# Mutations in a minibinder against a DinB family protein

The target was a DinB family protein from Chitinophagaceae.

Target sequence: MDHANKRTFLLGQFVPLLQQIPSDTLPHWGKMTLQQMTEHFSDYVRLAAGKIVPKEMVTPPSQLPQMLAFLESEKPFRENTPNPLMPEVPAPVRNRSIAEAFAELQGALDQFDATFAANPHLTTLNPFFGDLNFQQNVQLLYKHATHHLRQFGVTIG

Starting minibinder sequence: SAARERRYRRILRRLERILERAERRVRRNGGGARERALSDGLDRAPEFVLLAFDETGERDAEAARFFRRLIILVFDVFDRLAQ

Predicted complex (target, then binder):
Amino acid sequence: MDHANKRTFLLGQFVPLLQQIPSDTLPHWGKMTLQQMTEHFSDYVRLAAGKIVPKEMVTPPSQLPQMLAFLESEKPFRENTPNPLMPEVPAPVRNRSIAEAFAELQGALDQFDATFAANPHLTTLNPFFGDLNFQQNVQLLYKHATHHLRQFGVTIG
Amino acid sequence: SAARERRYRRILRRLERILERAERRVRRNGGGARERALSDGLDRAPEFVLLAFDETGERDAEAARFFRRLIILVFDVFDRLAQ
């Protein structure tokens, strides 16, 4: 799937797919509820938009080129990676309902797209990959979106 | 905390198994198959570290230091294999 199709999926298809999942669906791995995952993803989108700025880098500067090569590969997150490591406690929900969480996520995605449309050469900082442009952020968000859809039993493509 | 330490130990053990499998595949092959095995390892191991960081939910300095060590370990192994 090319970058234009991945953008279209994130902005127009991702939240509708999440809305079709029964709200009490148990994840295939991890401890997050669907609402907790949805709110977690909104934070990914805000990071991609530059609304959340990481306090510390994880990847040492000397390793950033290799991390970027991994990101830019067309490989999806693999099935043998989904055996997740559980956090001590998932972050508590911040929305009164899952419907409000979906609206928050859609709003974050729309703002991400608008931010880069207004400034197409913008880069935003990611703790694993360094400064990412629009296409790189879309690539990463798409990998995460398909990963979390599988977490809740939805396979696309 | 003890729960965090147990989780980090599990993450490290899982990464070590991923790296050991990748090392065996690289060493068993030559030519194009070796290069593909190396490329697959360089994709899979960083992918695991990223997903493990994501699923822990921890973003403090301790978490950053632990996952930094994991990334360094991954690339140290593959740098040796690429020589």
């Amino acid at each position: 799937m090319d970058h234009a199709n991945k953008r279209t999926f994130l902005l127009g298809q991702f939240v509708p797919l999440l809305q079709q999942i029964p709200s009490d669906t148990l994840p295939h791995w991890g401890k997050m509820t669907l609402q907790q995952m949805t709110e977690h993803f909104s934070d990914y989108v805000r990071l991609a938009a530059g609304k959340i700025v990481p306090k510390e880098m994880v990847t040492p500067p000397s390793q950033l080129p290799q991390m970027l090569a991994f990101l830019e590969s067309e490989k999806p997150f693999r099935e043998n990676t989904p055996n997740p490591l559980m956090p001590e406690v998932p972050a508590p929900v911040r929305n009164r309902s899952i419907a409000e969480a979906f609206a928050e996520l859609q709003g974050a995605l729309d703002q991400f797209d608008a931010t880069f449309a207004a400034n197409p050469h913008l880069t935003t900082l990611n703790p694993f990959f360094g400064d990412l442009n629009f296409q790189q952020n879309v690539q990463l968000l798409y990998k995460h979106a398909t990963h979390h859809l599988r977490q809740f039993g939805v396979t696309i493509g | 905390s003890a729960a965090r330490e147990r989780r980090y130990r599990r993450i490290l053990r899982r990464l070590e198994r991923i790296l050991e499998r990748a090392e065996r595949r690289v060493r068993r092959n030559g030519g194009g198959a070796r290069e593909r095995a190396l490329s697959d390892g360089l994709d899979r191991a960083p992918e695991f570290v990223l997903l493990a960081f994501d699923e822990t939910g921890e973003r403090d300095a301790e978490a950053a230091r632990f996952f930094r060590r994991l990334i360094i370990l991954v690339f140290d192994v593959f740098d040796r294999l690429a020589q």

All structures and outcomes described here were predicted by computation, and none was measured in an experiment.

## Tyrosine in place of Arg7, isoleucine in place of Val49

The first variant changed two positions in the starting design, which served as the parent. Binder Arg7, in helix 1, lay against target Met86 and Pro87, while binder Val49, in helix 2, only grazed target Phe128. The variant was predicted to bind far worse. It could not be placed reliably on the target. Both mutations added bulk, but neither could be blamed individually.

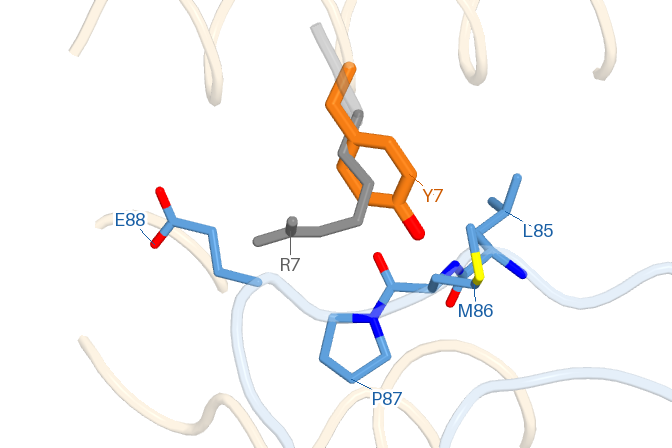
Tyrosine in place of Arg7, overlaid on the parent's pose near target Met86 and Pro87, with the old side chain gray, the new one orange and target residues blue. Only one of the repeated predictions is pictured each time, with dashes for its possible hydrogen bonds; the text goes by what most predictions agree on, which may be fewer bonds.

## Aspartate in place of Glu47

Binder Glu47, in helix 2, contacted target Phe70, Phe77 and Arg78 and hydrogen-bonded to the Arg78 backbone. Shortening it to aspartate brought a large predicted loss, with no dependable binding geometry. Aspartate keeps the charge but holds it closer to the helix, where it may have been stranded beside the target's aromatic rings.

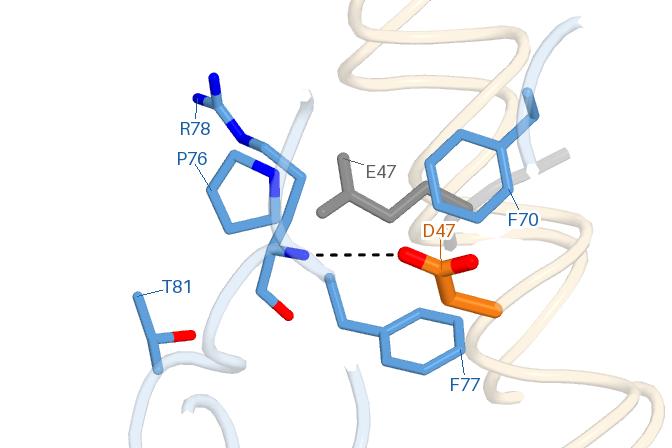
Aspartate in place of Glu47, with target Phe70, Phe77 and Arg78.

## Valine in place of Phe48, glutamate in place of Arg68

Binder Phe48, in helix 2, rested on target Leu85. Binder Arg68, in helix 3, lay along target Val58 and Pro60 and hydrogen-bonded to the backbone of Met57. This pair ranked far worse, and its position on the target was uncertain. Valine has less reach than phenylalanine, and glutamate cannot donate a hydrogen bond to a backbone carbonyl, so either could have been responsible.

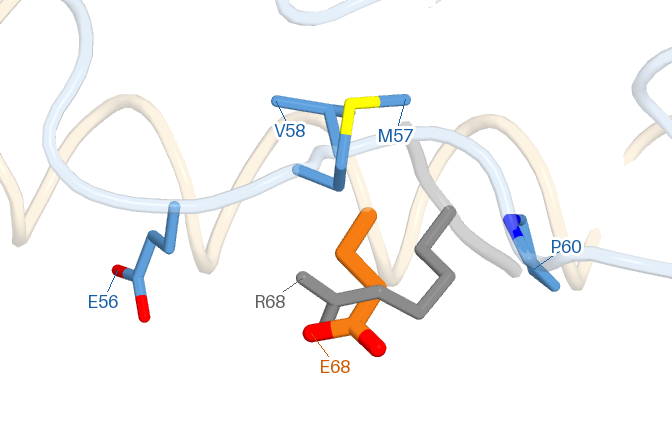
Glutamate in place of Arg68, with target Glu56, Met57, Val58 and Pro60.

## Tryptophan in place of Arg68

Here binder Arg68, with its contacts to the target loop at Met57, Val58 and Pro60, was changed alone. The variant was expected to be a far weaker binder, and no trustworthy complex emerged. A rigid indole probably could not copy the way arginine runs along a loop and donates hydrogen bonds from its tip.

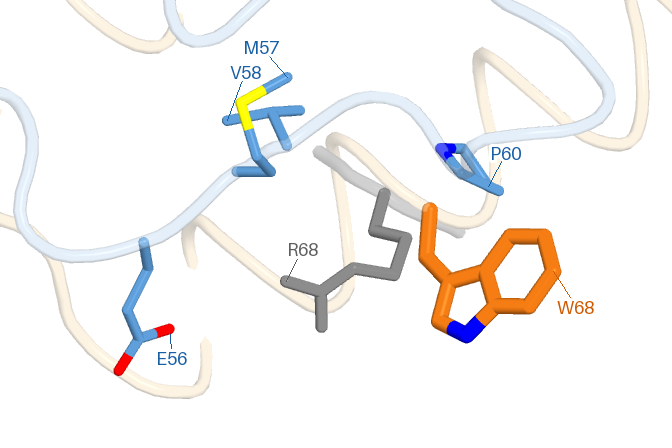
Tryptophan in place of Arg68, overlaid on the parent's pose beside target Met57, Val58 and Pro60.

## Glutamate in place of Leu12, alanine in place of Glu47

Binder Leu12, in helix 1, had no persistent contact with the target, whereas binder Glu47 met target Phe70, Phe77 and Arg78. The modelled interface improved, and this variant became the parent.

Glu12 also stayed clear of the target, and Ala47 just brushed Phe70 and Phe77. The hydrogen bond from Glu47 was thus dispensable in this combination. A small nonpolar residue may suit the aromatic patch better than a carboxylate, which would fit the aspartate result too, although a contribution from Glu12 could not be excluded.

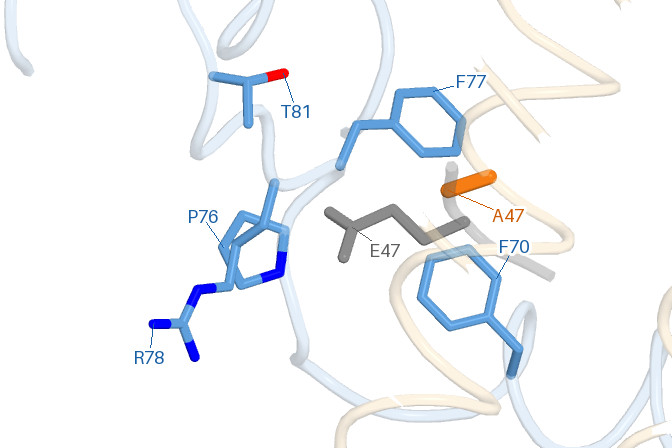
Alanine in place of Glu47, with target Phe70, Phe77 and Arg78.

## Leucine in place of Arg44

In the new parent, binder Arg44 in helix 2 touched target Asn80 and sat close to another positive charge, target Arg78. Leucine was predicted to bind far worse. The model found no convincing placement for it. Removing a repulsion was apparently not enough, perhaps because a branched hydrocarbon offered nothing to these polar neighbours.

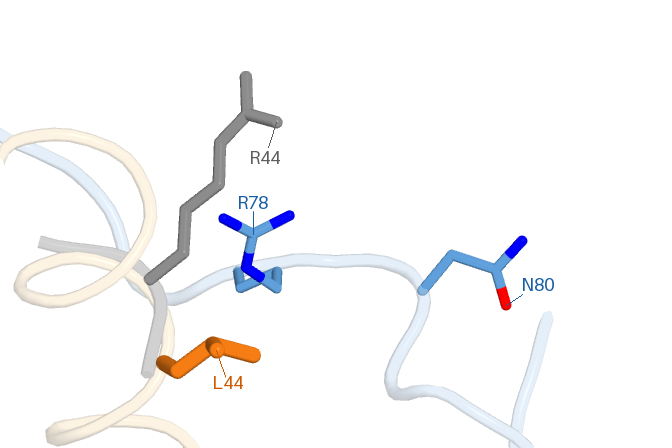
Leucine in place of Arg44, with target Arg78 and Asn80.

## Methionine in place of Phe48

Binder Phe48 leaned on target Leu85. With methionine there, the ranking was essentially unchanged, and the parent was retained. Met48 contacted target Asn83, Pro84 and Leu85, with a backbone hydrogen bond to Asn83. Binder Arg14 also gained a salt bridge to target Glu88, along with packing and a hydrogen bond at Pro84. A flexible hydrophobic chain seemed an adequate substitute for the ring, but the extra contacts brought no predicted advantage.

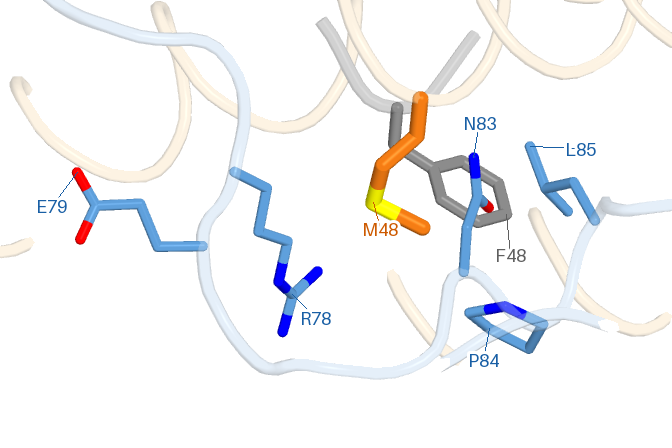
Methionine in place of Phe48, with target Asn83, Pro84 and Leu85.

## Tyrosine in place of Arg44

This mutation put an aromatic ring where binder Arg44 had adjoined target Arg78 and Asn80. The predicted loss was large, and the binding arrangement was left unresolved. Although tyrosine can stack against arginine, the result, like that for leucine, suggested that this site disfavored bulky, largely nonpolar groups.

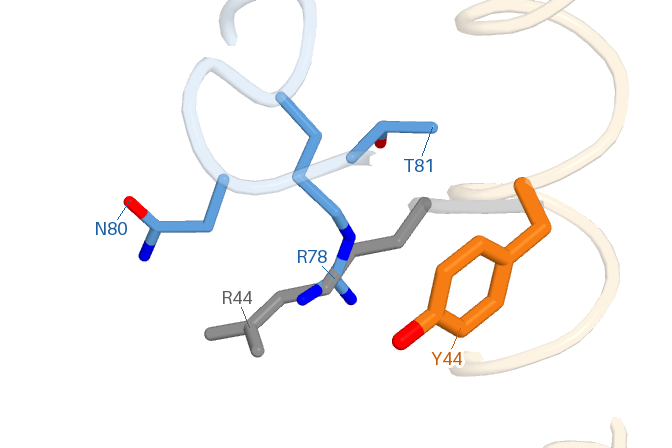
Tyrosine in place of Arg44, with target Arg78, Asn80 and Thr81.

## Tyrosine in place of Arg14

Binder Arg14, in helix 1, touched target Asn83. The modelled interface deteriorated sharply with tyrosine, which met target Pro84 instead. Binder Asp54 gained a backbone hydrogen bond with target His40, but binder Leu51 lost target Phe77, binder Phe53 lost target Val58, and binder Arg68 lost a salt bridge to target Glu56. A ring at the edge of the interface may have shifted the binder enough to loosen its centre.

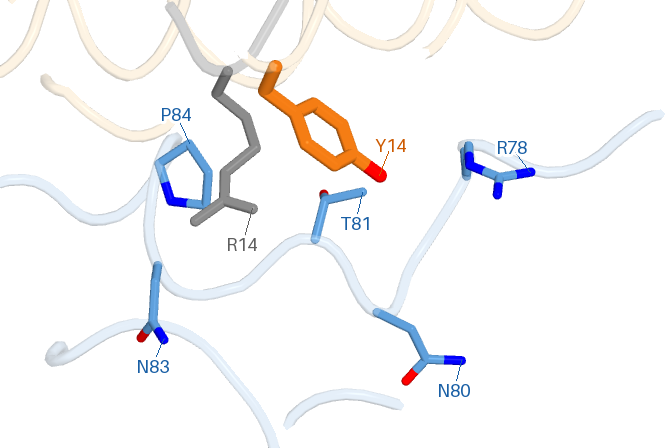
Tyrosine in place of Arg14, with target Asn83 and Pro84.

## Lysine in place of Phe75

Binder Phe75, in helix 3, covered Gln63, Gln66 and Met67 on a target helix. The lysine variant ranked worse and kept only the contact with Gln63. A slender, charged side chain probably could not replace the broad nonpolar face that phenylalanine presented to methionine and the glutamine stems.

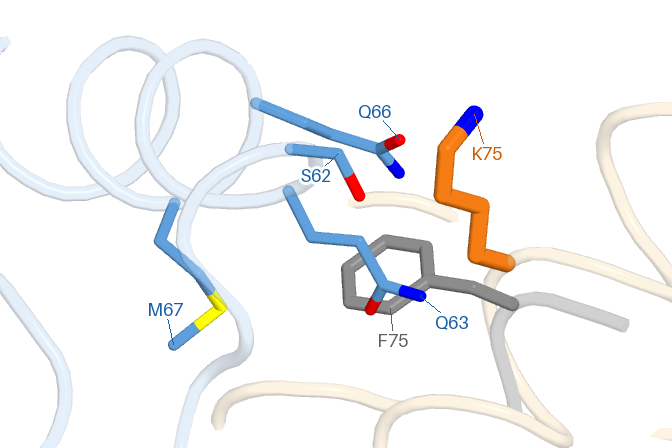
Lysine in place of Phe75, with target Gln63, Gln66 and Met67.

## Tyrosine in place of Ser39, histidine in place of Phe75

Binder Ser39, in helix 2, hydrogen-bonded to target Lys75, while the binder's own Phe75 lay over target Gln63, Gln66 and Met67. Together the mutations produced a large predicted loss.

Tyr39 made no lasting target contact, and His75 engaged only Gln63, now with a hydrogen bond. Binder Asp43 lost its packing against target Lys75, as did binder Val49 against target Phe128. New contacts with target Asn83, Pro84 and Leu85 did not compensate. Histidine, like lysine, may have been too polar for the surface around Met67, but its effect could not be separated from that of Tyr39.

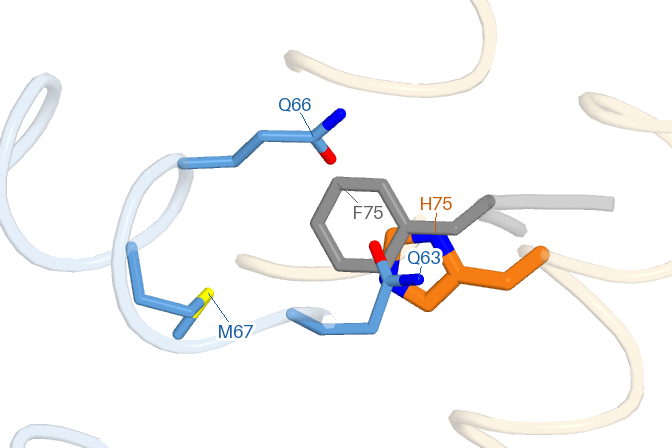
Histidine in place of Phe75, with target Gln63, Gln66 and Met67.

## Isoleucine in place of Phe53

Binder Phe53, in helix 2, spanned target Val58, Pro127 and Phe128. Isoleucine was expected to make a far weaker binder, and the variant had no well-defined position on the target. Hydrophobicity alone seemed insufficient: bridging these two target loops probably required the length and flat face of an aromatic ring.

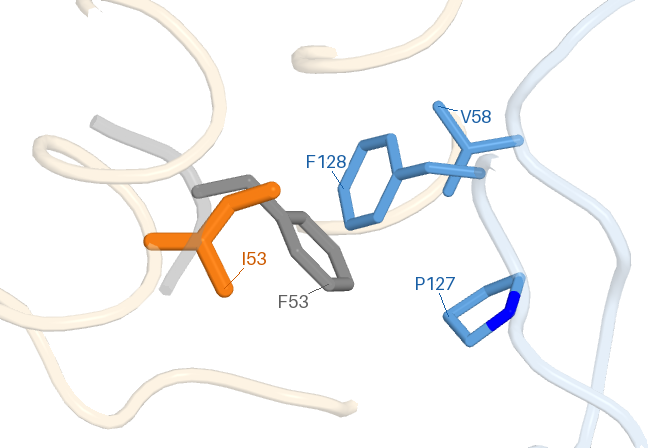
Isoleucine in place of Phe53, with target Val58, Pro127 and Phe128.

## Serine in place of Ile71

Binder Ile71, in helix 3, sat against target Phe128. The serine variant was predicted to bind worse. Ser71 made only glancing contact with target Val58, Thr59 and Pro60, although binder Phe67 now reached Val58. The small polar residue likely left the Phe128 ring less well covered.

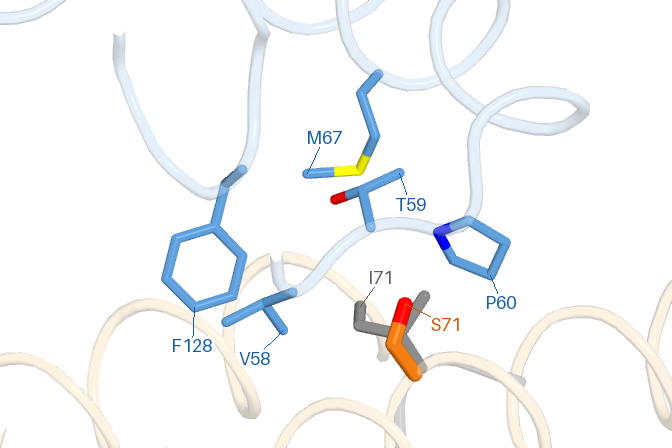
Serine in place of Ile71, with target Val58, Thr59, Pro60 and Phe128.

## Proline in place of Arg44, phenylalanine in place of Leu50

Both mutations fell in helix 2, where binder Arg44 neighboured target Arg78 and Asn80, and binder Leu50 nestled among target Phe77, Phe128 and Phe129. The variant ranked far worse, with no credible docking. Proline can distort a helix, and phenylalanine may have overfilled the aromatic cluster; either could account for the result.

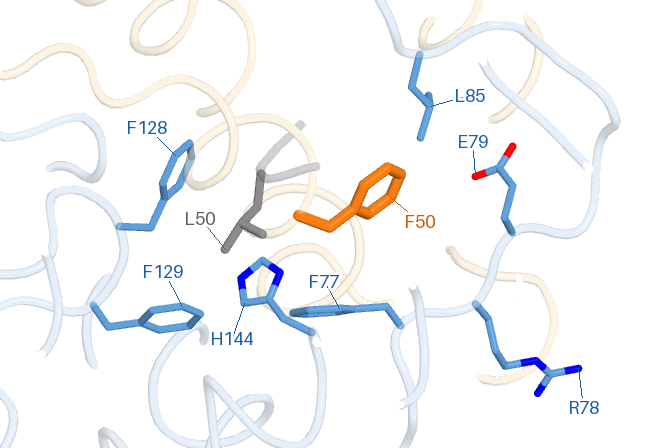
Phenylalanine in place of Leu50, overlaid on the parent's pose among target Phe77, Phe128 and Phe129.

## Serine in place of Arg14, glutamine in place of Arg44

Two binder arginines were replaced: Arg14, which touched target Asn83, and Arg44, beside target Arg78 and Asn80. Predicted binding stayed about level, so the parent was kept. Ser14 had no regular target contact, Gln44 lay against target Arg78, and binder Glu55 lost touch with target Met86. Unless opposing effects cancelled, neither arginine was essential. Position 14 appeared to tolerate a small residue, and position 44 a flexible polar one.

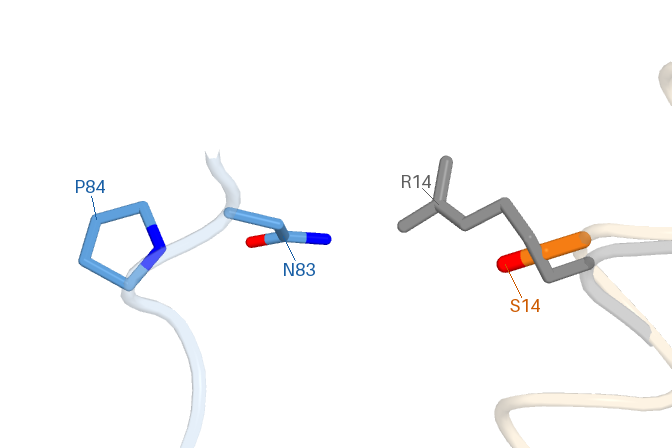
Serine in place of Arg14, with target Asn83 and Pro84.

## Glutamate in place of Arg44

This mutation reversed the charge of binder Arg44, next to target Arg78 and Asn80. It gave a predicted gain, and the variant became the parent.

Glu44 lay against target Arg78. Binder Arg7 gained packing and a salt bridge with target Glu88, and binder Pro46 reached target Phe70. Meanwhile, binder Val49 lost target Phe128, and binder Arg68 lost its salt bridge to target Glu56. Glutamate probably helped by turning repulsion into attraction while keeping the flexible, polar character shared by arginine and glutamine.

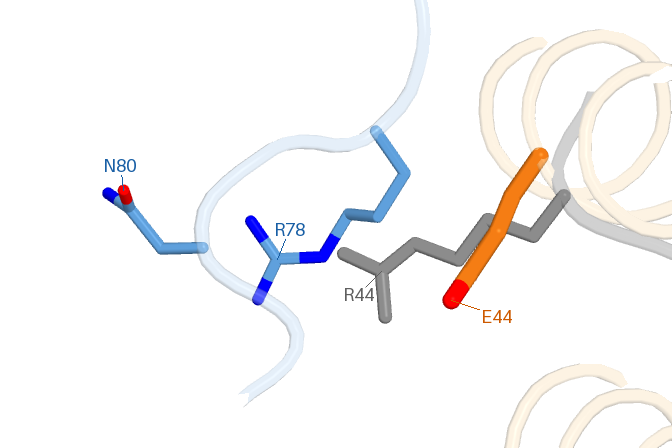
Glutamate in place of Arg44, with target Arg78 and Asn80.

## Tyrosine in place of Phe53

In this parent, binder Phe53 contacted target Val58 and Phe128. The tyrosine variant ranked better and was carried forward. Tyr53 kept those contacts and also reached target Pro127, while binder Arg7 lost its packing against target Glu88. Unlike isoleucine, tyrosine preserved the ring, and its extra length may have improved the fit. No hydrogen bond from its hydroxyl appeared, so the contacts explained the predicted gain only partly.

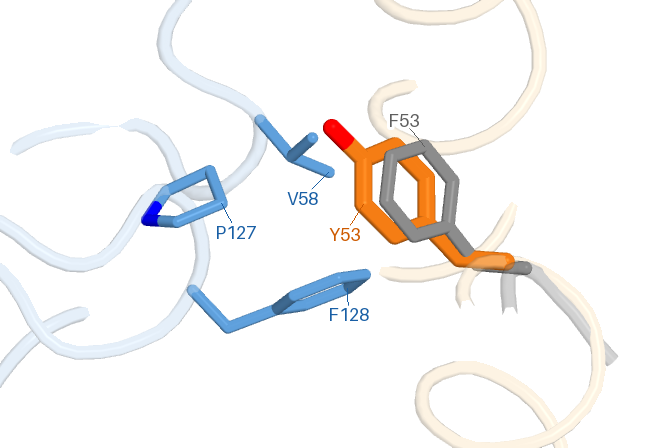
Tyrosine in place of Phe53, with target Val58, Pro127 and Phe128.

## The final design and the target's preferences

The best design overall carried glutamate in place of Leu12, glutamate in place of Arg44, alanine in place of Glu47 and tyrosine in place of Phe53. It was predicted to bind far better than the starting design. Its interface was modelled with confidence and included a salt bridge between binder Glu44 and target Arg78.

Final sequence: SAARERRYRRIERRLERILERAERRVRRNGGGARERALSDGLDEAPAFVLLAYDETGERDAEAARFFRRLIILVFDVFDRLAQ

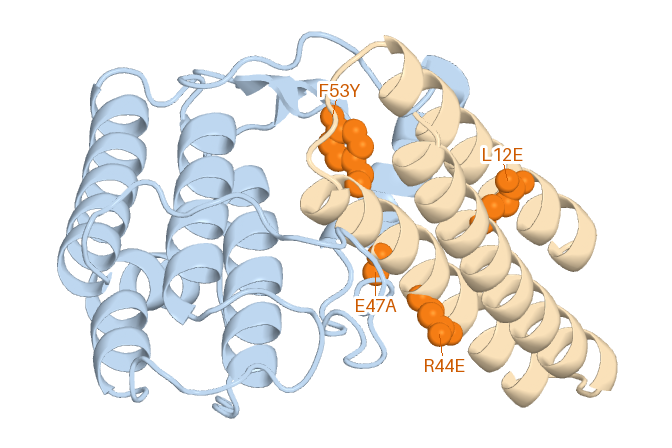
The whole final complex, with the target pale blue, the binder pale orange and side chains that differ from the start as orange spheres.

The predictions favored a hydrophobic centre on binder helices 2 and 3. Binder Pro46, Ala47, Leu50 and Leu51 covered the patch formed by target Phe70, Phe77, Phe128 and Phe129, though Pro46 and Leu51 were never varied. Binder position 53 called for an aromatic ring, preferably tyrosine, and position 48 accepted phenylalanine or methionine. In helix 3, the preferred residues were isoleucine at 71 against target Phe128 and phenylalanine at 75 over target Met67.

Around this centre, the models favored complementary polar groups: glutamate at binder position 44 facing target Arg78, and arginine at 68 bonding to the backbone of target Met57 and Val58. Binder Ser39, Asp40 and Asp43 supplied partners for target Lys75, although none was tested alone.

The binder mutations to avoid, by these predictions, were leucine or tyrosine at 44, aspartate at 47, isoleucine at 53, tryptophan at 68, tyrosine at 14, and polar replacements for the hydrophobic residues at 71 and 75.